Side-chain changes in a minibinder against a cupin domain-containing protein

A lone methionine, on a loop just ahead of a helix, stands out in a proline-rich site on the cupin domain-containing protein of Amycolatopsis jejuensis. The binder is a 79-residue minibinder with three helices. Nothing here has been tested at the bench: structures and binding outcomes alike are computed.

Target sequence: MATEPGSYDEETLVKAKRAQHIRKADRDSLWFLGDNVQIIFDASHTEGKLLLAWQQMAPGATPPLHEHAVEDEMFFVLEGSITYWSVGREFTAGPGDAVLLPVGVPHTLQADPEAGVTYLLLTSPTGFENFLREVSEPAEYDGPKRGWQMDEETARKLTAAAEKAQINIIAPPGVRP

Starting binder sequence: MSYAEKLVNKVKTKMAGEPPEGMSPEKAFEIIEKAFENVEKRLEELGEPELLEEIKKARERAERAFRRFKEYEKRVLGR

Predicted complex (target, then binder):
Amino acid sequence: MATEPGSYDEETLVKAKRAQHIRKADRDSLWFLGDNVQIIFDASHTEGKLLLAWQQMAPGATPPLHEHAVEDEMFFVLEGSITYWSVGREFTAGPGDAVLLPVGVPHTLQADPEAGVTYLLLTSPTGFENFLREVSEPAEYDGPKRGWQMDEETARKLTAAAEKAQINIIAPPGVRP
Amino acid sequence: MSYAEKLVNKVKTKMAGEPPEGMSPEKAFEIIEKAFENVEKRLEELGEPELLEEIKKARERAERAFRRFKEYEKRVLGR
Repeated sequence: MATEPGSYDEETLVKAKRAQHIRKADRDSLWFLGDNVQIIFDASHTEGKLLLAWQQMAPGATPPLHEHAVEDEMFFVLEGSITYWSVGREFTAGPGDAVLLPVGVPHTLQADPEAGVTYLLLTSPTGFENFLREVSEPAEYDGPKRGWQMDEETARKLTAAAEKAQINIIAPPGVRP
Repeated sequence: MSYAEKLVNKVKTKMAGEPPEGMSPEKAFEIIEKAFENVEKRLEELGEPELLEEIKKARERAERAFRRFKEYEKRVLGR
């Protein structure tokens, strides 16, 4: 028995899903609140199923206490360490560790104050990349933005973008559950 | 940027801004609620209905986020 190639048309073959390869140099590299976030796969790659990014946080960087109403959020630590706080839980993840923060779980976190942290970030579904792109600027080099500081305009953008992304900000950075 | 718009930005900055060391979520929320109340009063005095509506919606979102947090906390800690 032979599969007949003539039963395919060119248009059907063009619409077939294909393996995708993103080179490191072709990542969408952003400075997000001073961190370097490099988006690898977004909605256009995975049909909305999974976001994959590489992220390096500056030493001691910490976001607001928050929860995602839409996405499960996953971390796979590559280098350095990161401490998480959720209600009733505090733990530190190092290289090779994975962390899952399910939808609706309030949390905050802090990169190691000396080494910082590098991790793969995954979310399911996608959508979080819209938030990242709205509040970020294109990165001009690998790694956290030197000298970055929060300012009033960035804080305003963050709050507005979080609303659109259904990210519930509970308390400012440094406040722990 | 107008004075009224600066008032709105200051409240939004408090929600995303400087980390207060050692502050509880309850105290942080109390401070943020007071800031909303003050800005709402000022926007009413200035006759800024669009900005007032924006601030009221932002306040509702902050209150909901805090309620969701307290509900989650109660479920996990039994408080």

Each round mutates the best design so far and is compared with it. Mutated residues always belong to the binder, and residues numbered above 79 always belong to the target.

Round 1 makes Lys12→Arg/Pro19→Asn/Val76→Asp. Lys12 has a backbone hydrogen bond to target Thr159, Pro19 rests on Pro173, and Val76 meets Val87. With these mutations, the modelled complex seems far more loosely bound. Arg12 shifts to target Arg156, Asn19 only grazes the target, and binder Leu77 loses Val87. A charge beside the nonpolar Val87 may be costly, although this round cannot separate the three changes.

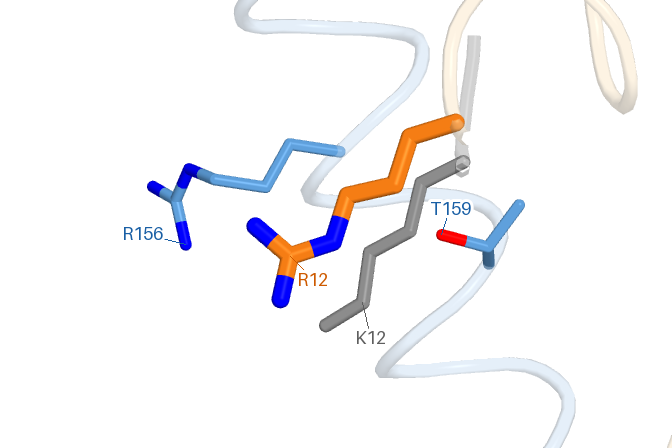
Lys12→Arg near target Arg156 and Thr159, with the old side chain in gray, the new one in orange and target residues in blue. Here and below, any dashes link polar atoms that lie close in one sampled model; the text goes by what most predictions agree on, which may be fewer bonds.

Round 2 makes Lys12→Arg alone, at the helix 1 position facing target Thr159. The predicted binding verdict is neutral, and the starting design stays. Arg12 lies against target Arg156 and Thr159, but the hydrogen bond is gone and binder Thr13 loses Ala155. This apparently even trade points to Asn19, Asp76 or both as the problem in round 1.

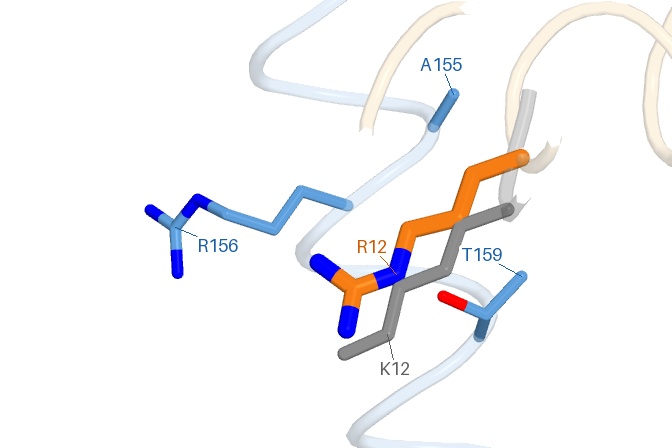
Lys12→Arg beside target Ala155, Arg156 and Thr159.

Round 3 makes Lys12→Arg/Pro19→Arg, replacing residues that touch target Thr159 and Pro173. If this pair is applied, binding is expected to go up, and both mutations are carried forward. Arg19 contacts target Pro172 and Val175 and forms a backbone-to-backbone hydrogen bond with Pro173. Since Arg12 alone is neutral, the gain probably comes from position 19, where replacing the loop proline frees a backbone NH to donate that bond.

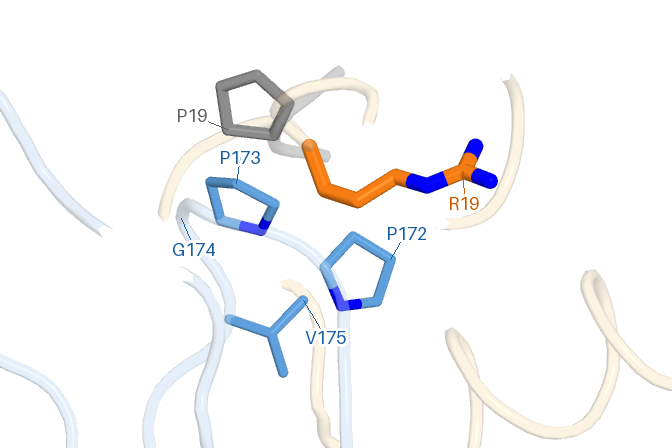
Pro19→Arg beside target Pro172, Pro173, Gly174 and Val175.

Round 4 makes Ala58→Phe in helix 3, where alanine has no consistent target contact. Compared with the best design so far, it produces tighter predicted binding and is kept. The ring reaches target Thr159, while binder Arg12 gains a hydrogen bond to that threonine and binder Met15 meets Ile169. The larger side chain probably fills a gap that alanine cannot span.

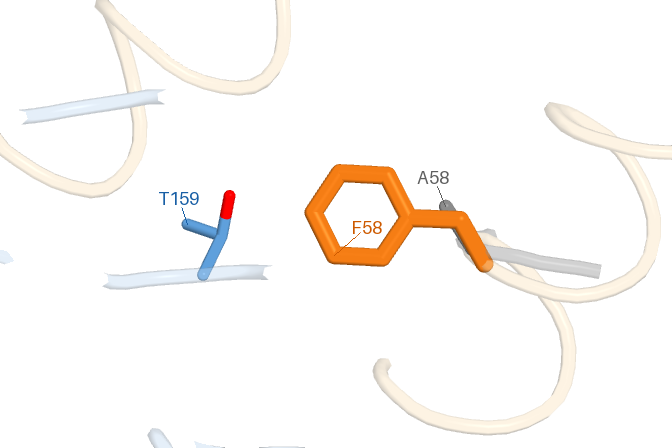
Ala58→Phe beside target Thr159.

Round 5 makes Phe69→Trp/Tyr72→Met in helix 3. Phe69 sits among target Leu65, Pro106, Ile170 and Pro177, and Tyr72 covers Val87 and Pro106. This variant is predicted to bind far worse. Trp69 exchanges target Leu65 for Val87, while Met72 keeps the tyrosine's partners. The bulkier indole may fit poorly, or flexible methionine may be a weak substitute for a flat ring.

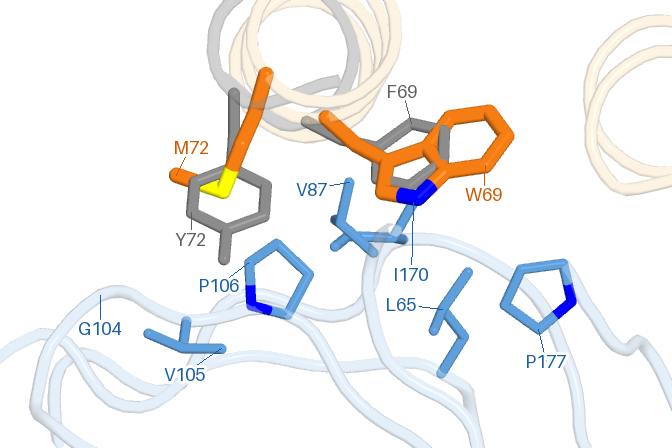
Phe69→Trp/Tyr72→Met among target Leu65, Val87, Pro106, Ile170 and Pro177.

Round 6 makes Ala16→Val/Met23→Tyr/Phe69→Tyr. Ala16 touches target Met150 and Ala155, Met23 skims Val175 and Arg176, and Phe69 occupies its nonpolar patch. The computed verdict is detrimental. Val16 adds target Leu158 and Ile169 and Tyr23 stays peripheral, but Tyr69 trades target Leu65 for Val87. A hydroxyl in these hydrophobic surroundings could outweigh the added packing.

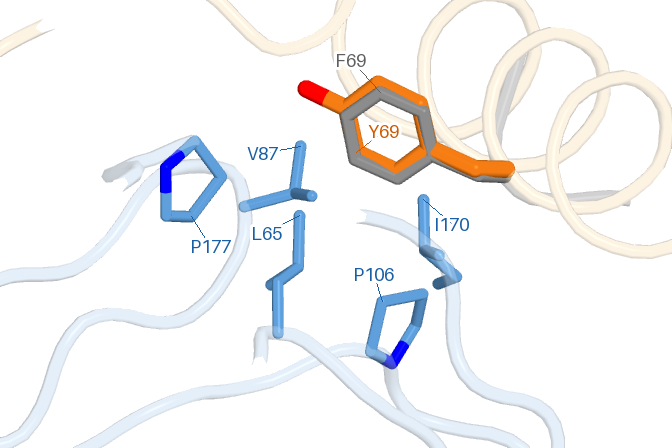
Phe69→Tyr among target Leu65, Val87, Pro106, Ile170 and Pro177.

Round 7 makes Tyr72→Asp, removing the ring that covers target Val87 and Pro106. With this mutation, the complex is predicted to be far more loosely bound. The variant cannot be placed reliably, so its contacts are unknown. A short, charged side chain presumably leaves this nonpolar surface uncovered and is costly to strip of water.

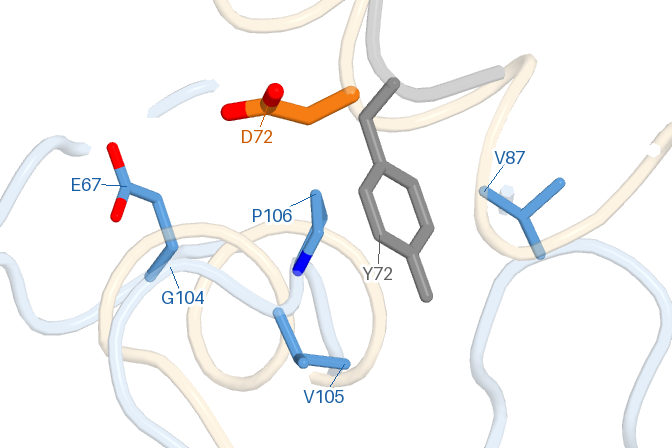
Tyr72→Asp, overlaid on the earlier design's pose, near target Val87, Val105 and Pro106.

Round 8 makes Ala28→Asn/Tyr72→Leu. Ala28, in helix 2, touches target Val175, and Tyr72 lies over Val87 and Pro106. The predicted binding verdict is strongly unfavorable, and no dependable bound arrangement emerges. Leucine may lack the shape needed at 72, or asparagine may be too large and polar beside Val175.

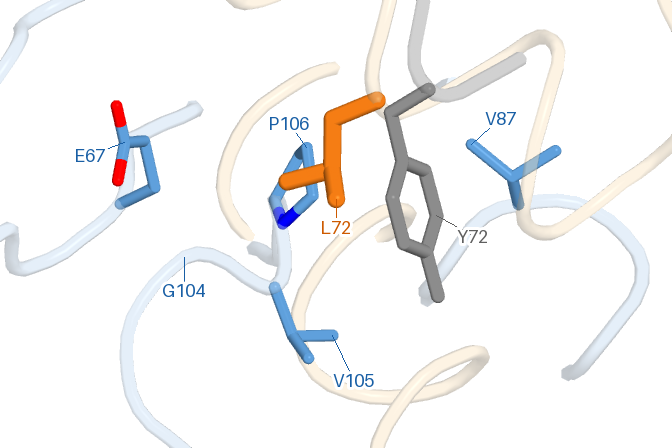
Tyr72→Leu, overlaid on the earlier design's pose, near target Val87, Val105 and Pro106.

Round 9 makes Gly17→Met/Glu21→Asp. Gly17 brushes target Pro172 and Pro173, and Glu21 forms a salt bridge with Arg176. If these are applied, binding is expected to stay flat, and neither is kept. Met17 reaches target Met150, while the shorter Asp21 loses the salt bridge. The effects may cancel, or both may be small.

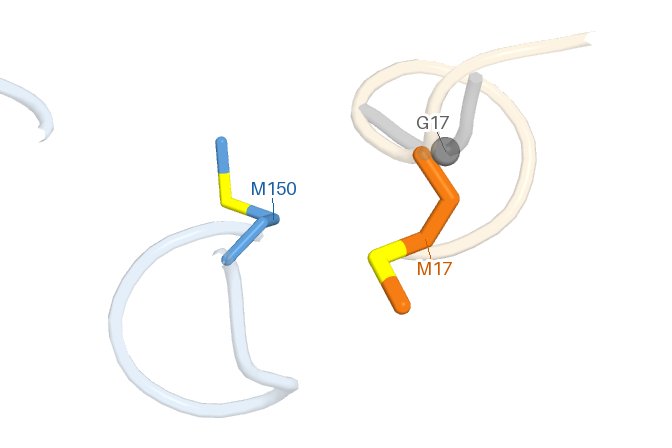
Gly17→Met beside target Met150.

Round 10 makes Arg61→Gln/Glu73→Asp in helix 3. Arg61 forms a salt bridge with target Glu163, and Glu73 leans on Val87. Relative to the best design so far, the pair produces much looser predicted binding. Gln61 offers Glu163 a hydrogen bond without the charge, and Asp73 still touches Val87. Binder Arg19 also loses its backbone bond to Pro173, so the cost may arise there or from the missing ion pair.

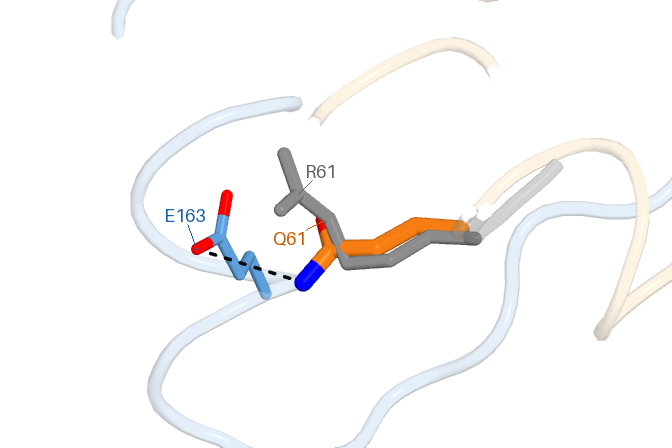
Arg61→Gln beside target Glu163.

Round 11 makes Ala16→Arg/Ser24→Asn/Ala28→Asn. Ala16 faces target Met150 and Ala155, while Ala28 contacts Val175 and Ser24 only grazes it. The variant is predicted to bind far worse, and its position on the target is uncertain. Larger polar groups may not fit where the two alanines meet nonpolar surfaces, but no contacts are available to support this.

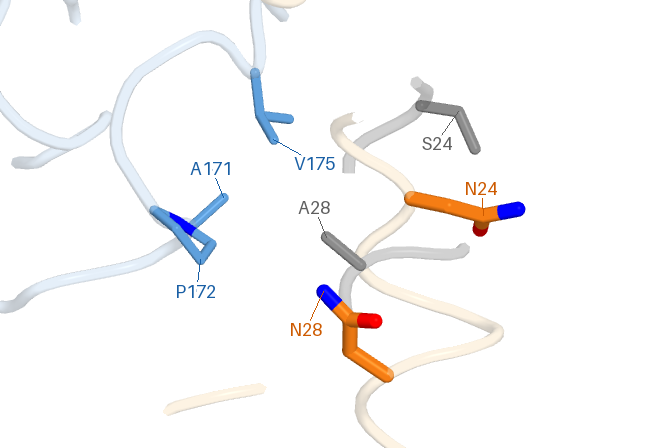
Ser24→Asn/Ala28→Asn, overlaid on the earlier design's pose, near target Ala171, Pro172 and Val175.

Round 12 makes Asn9→Tyr/Pro20→Tyr/Phe69→Val. Asn9 hydrogen-bonds to the backbone of target Glu152, Pro20 skims Gly174, and Phe69 spans target Leu65, Pro106, Ile170 and Pro177. The computed verdict is severely detrimental. Tyr9 hydrogen-bonds to Arg156, and Tyr20 gains Pro172, Val175 and a backbone bond to Pro173. However, Val69 loses target Leu65 and Pro177, and binder Ala16 loses both its partners. These losses plausibly outweigh the new contacts.

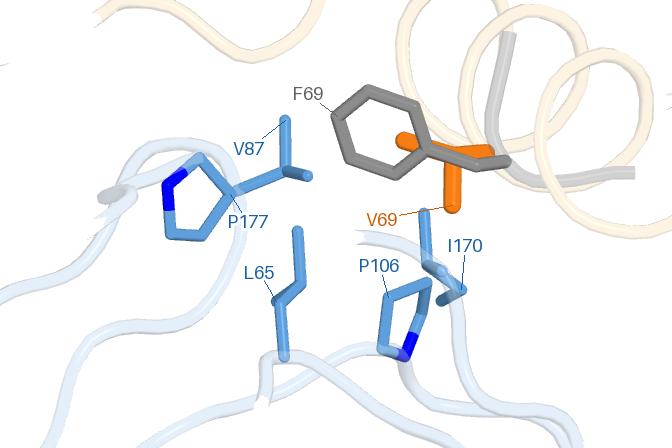
Phe69→Val among target Leu65, Val87, Pro106, Ile170 and Pro177.

Round 13 makes Val8→Ile/Met15→Leu in helix 1. Val8 has no lasting target contact, and Met15 touches target Ile169. With this pair, the modelled complex seems more loosely bound. Ile8 remains off the interface and Leu15 keeps Ile169, so their own contacts do not explain the result. Binder Phe58 loses Thr159, which suggests an indirect shift in packing.

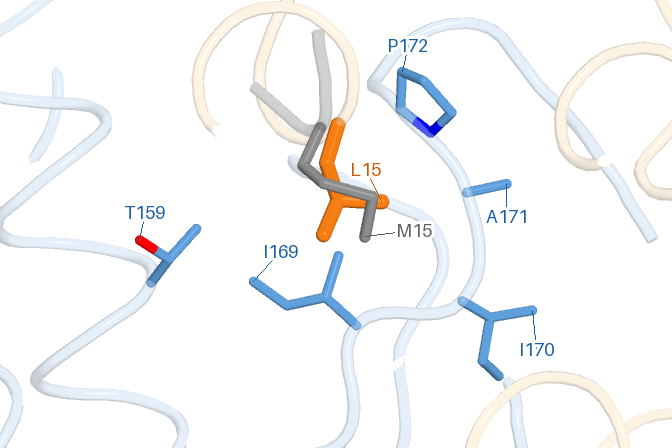
Met15→Leu near target Thr159, Ile169 and Ala171.

Round 14 makes Arg12→Phe/Met23→Leu. Arg12 lies along target Arg156 and hydrogen-bonds to Thr159, while Met23 lightly brushes Val175 and Arg176. The predicted binding verdict is strongly unfavorable, with no trustworthy placement of the binder. A rigid ring with no side-chain hydrogen bonding may suit position 12 poorly, though Leu23 could also disturb the binder's loop.

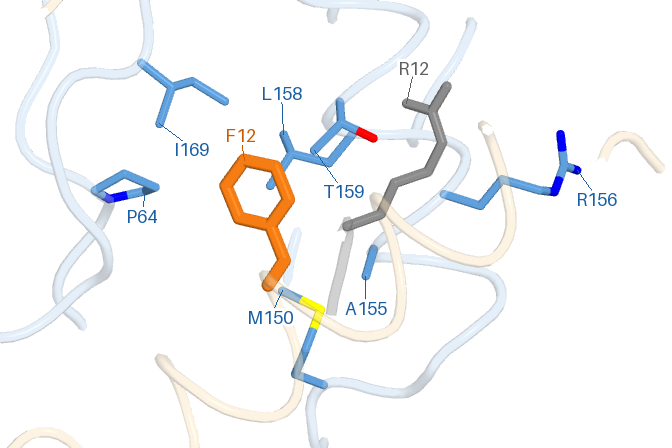
Arg12→Phe, overlaid on the earlier design's pose, near target Ala155, Arg156 and Thr159.

Round 15 makes Asn9→Glu/Arg12→Ser/Arg61→Lys, replacing the polar partners of target Glu152, Thr159 and Glu163, respectively. If these are applied, binding is expected to hold level, and they are not kept. Ser12 still hydrogen-bonds to Thr159, and Lys61 preserves the salt bridge. Glu9 pairs with target Arg156 but sits near the like charge of Glu152. Retaining the interactions at 12 and 61 seems to matter more than retaining arginine.

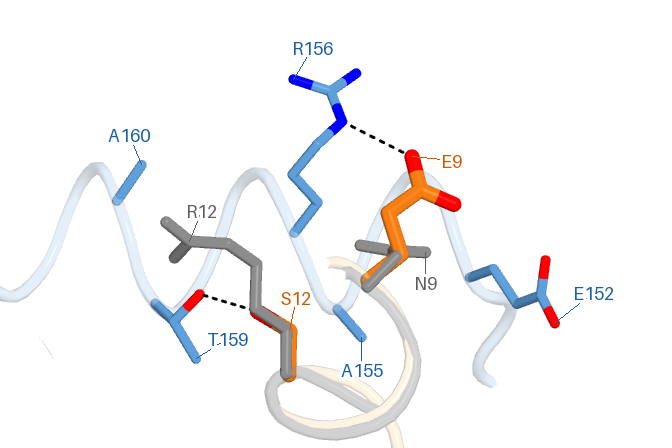
Asn9→Glu/Arg12→Ser beside target Glu152, Ala155, Arg156 and Thr159.

Round 16 makes Met15→Leu/Ala16→Val/Pro20→Phe. Met15 touches target Ile169, Ala16 meets Met150 and Ala155, and Pro20 hardly reaches Gly174. Compared with the best design so far, the trio produces tighter predicted binding and is carried forward. Leu15 adds target Ala171, and Val16 adds target Pro64, Leu158, Thr159 and Ile169. Phe20 takes over Pro172, Val175 and the Pro173 backbone bond from binder Arg19, which now hydrogen-bonds to the backbone of target Gly60. Fuller hydrophobic packing is the likely reason, but no mutation is isolated, and Leu15 and Val16 each also appear in a losing combination.

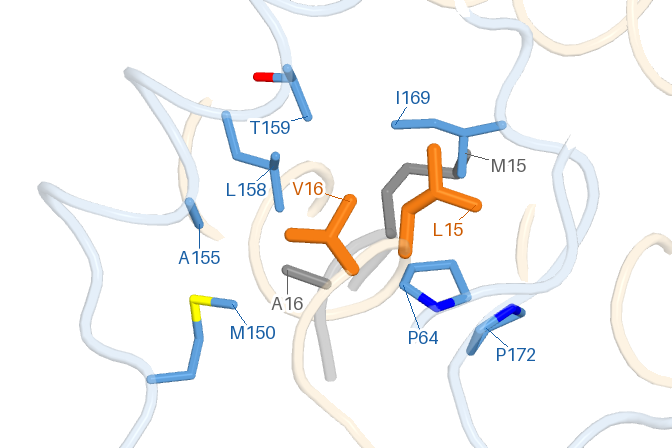
Met15→Leu/Ala16→Val among target Pro64, Met150, Ala155, Leu158, Thr159 and Ile169.

Round 17 makes Phe58→Leu/Ala65→Arg in helix 3, where the old residues touch target Thr159 and Asn168, respectively. This variant is predicted to bind worse. Arg65 adds a hydrogen bond to the backbone of target Ile169, but Leu58 falls short of the target, binder Arg12 loses Thr159, and binder Leu15 loses Ile169. This mirrors the gains of round 4, suggesting that the ring supports those contacts, although Arg65 may also displace them.

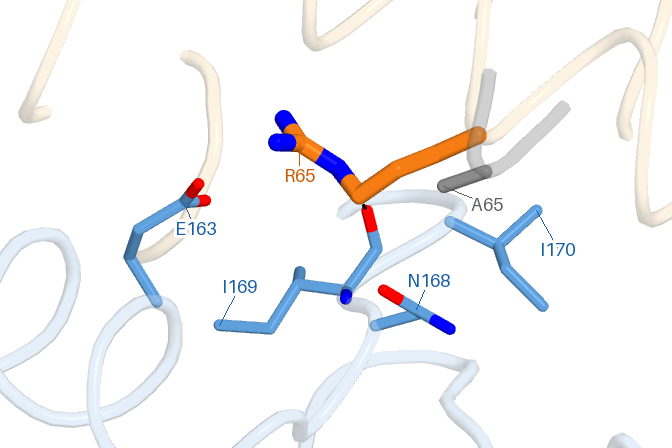
Ala65→Arg near target Glu163, Asn168, Ile169 and Ile170.

Round 18 makes Lys14→Glu/Glu18→Tyr/Phe69→Met. Lys14 and Glu18 only skirt target Pro172 and Pro173, while Phe69 holds its nonpolar patch. The computed verdict is detrimental. Glu14 and Tyr18 remain marginal, and Met69 keeps Pro106 and Ile170 but loses target Leu65 and Pro177. Methionine probably lacks the breadth of the ring, though the other changes may contribute.

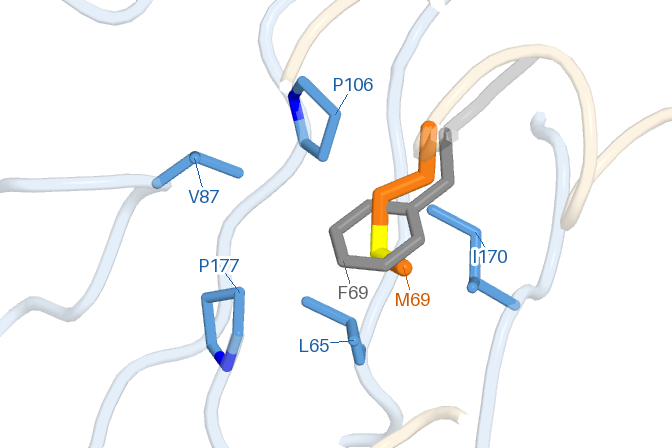
Phe69→Met among target Leu65, Val87, Pro106, Ile170 and Pro177.

The best design overall is that of round 16, carrying Lys12→Arg/Met15→Leu/Ala16→Val/Pro19→Arg/Pro20→Phe/Ala58→Phe. It is predicted to bind far better than the starting design, and its interface is modelled with confidence.

Final binder sequence: MSYAEKLVNKVRTKLVGERFEGMSPEKAFEIIEKAFENVEKRLEELGEPELLEEIKKFRERAERAFRRFKEYEKRVLGR

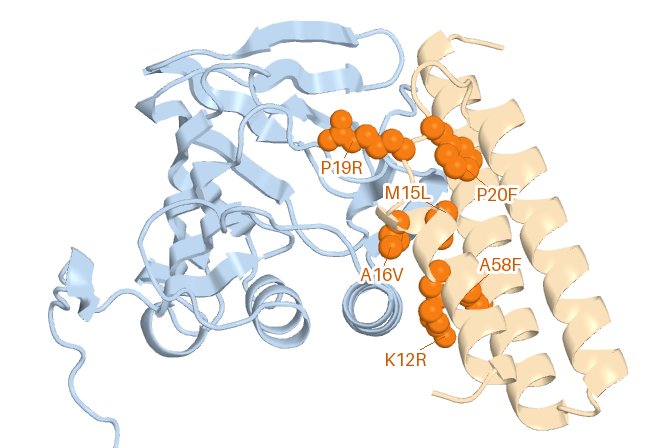
The whole final complex, with the target in pale blue, the binder in pale orange and side chains that differ from the start as orange spheres.

For this target, the predictions favor a largely hydrophobic interface with three aromatic residues on binder helix 3: Phe58 against target Thr159, Phe69 among target Leu65, Pro106, Ile170 and Pro177, and Tyr72 over Val87, Val105 and Pro106. Single mutations support the roles of 58 and 72. Every replacement at 69 loses target Leu65 and fares worse, though always alongside other changes. The predictions also favor, as a set, aliphatic Leu15 and Val16 near target Ile169 and aromatic Phe20 on Pro172 and Val175.

The favored polar features are a free backbone NH at binder position 19 or 20 for target Pro173, a hydrogen-bonding residue at 12 for Thr159, and a positive charge at 61 facing Glu163, although the final model shows contact there without a salt bridge. The clearest choice to avoid is aspartate at 72. With less certainty, because the mutations come in groups, the predictions also disfavor losing the ring at 58, resizing it at 69, placing a charge at 16 or 76, or putting phenylalanine at 12 or asparagine at 28.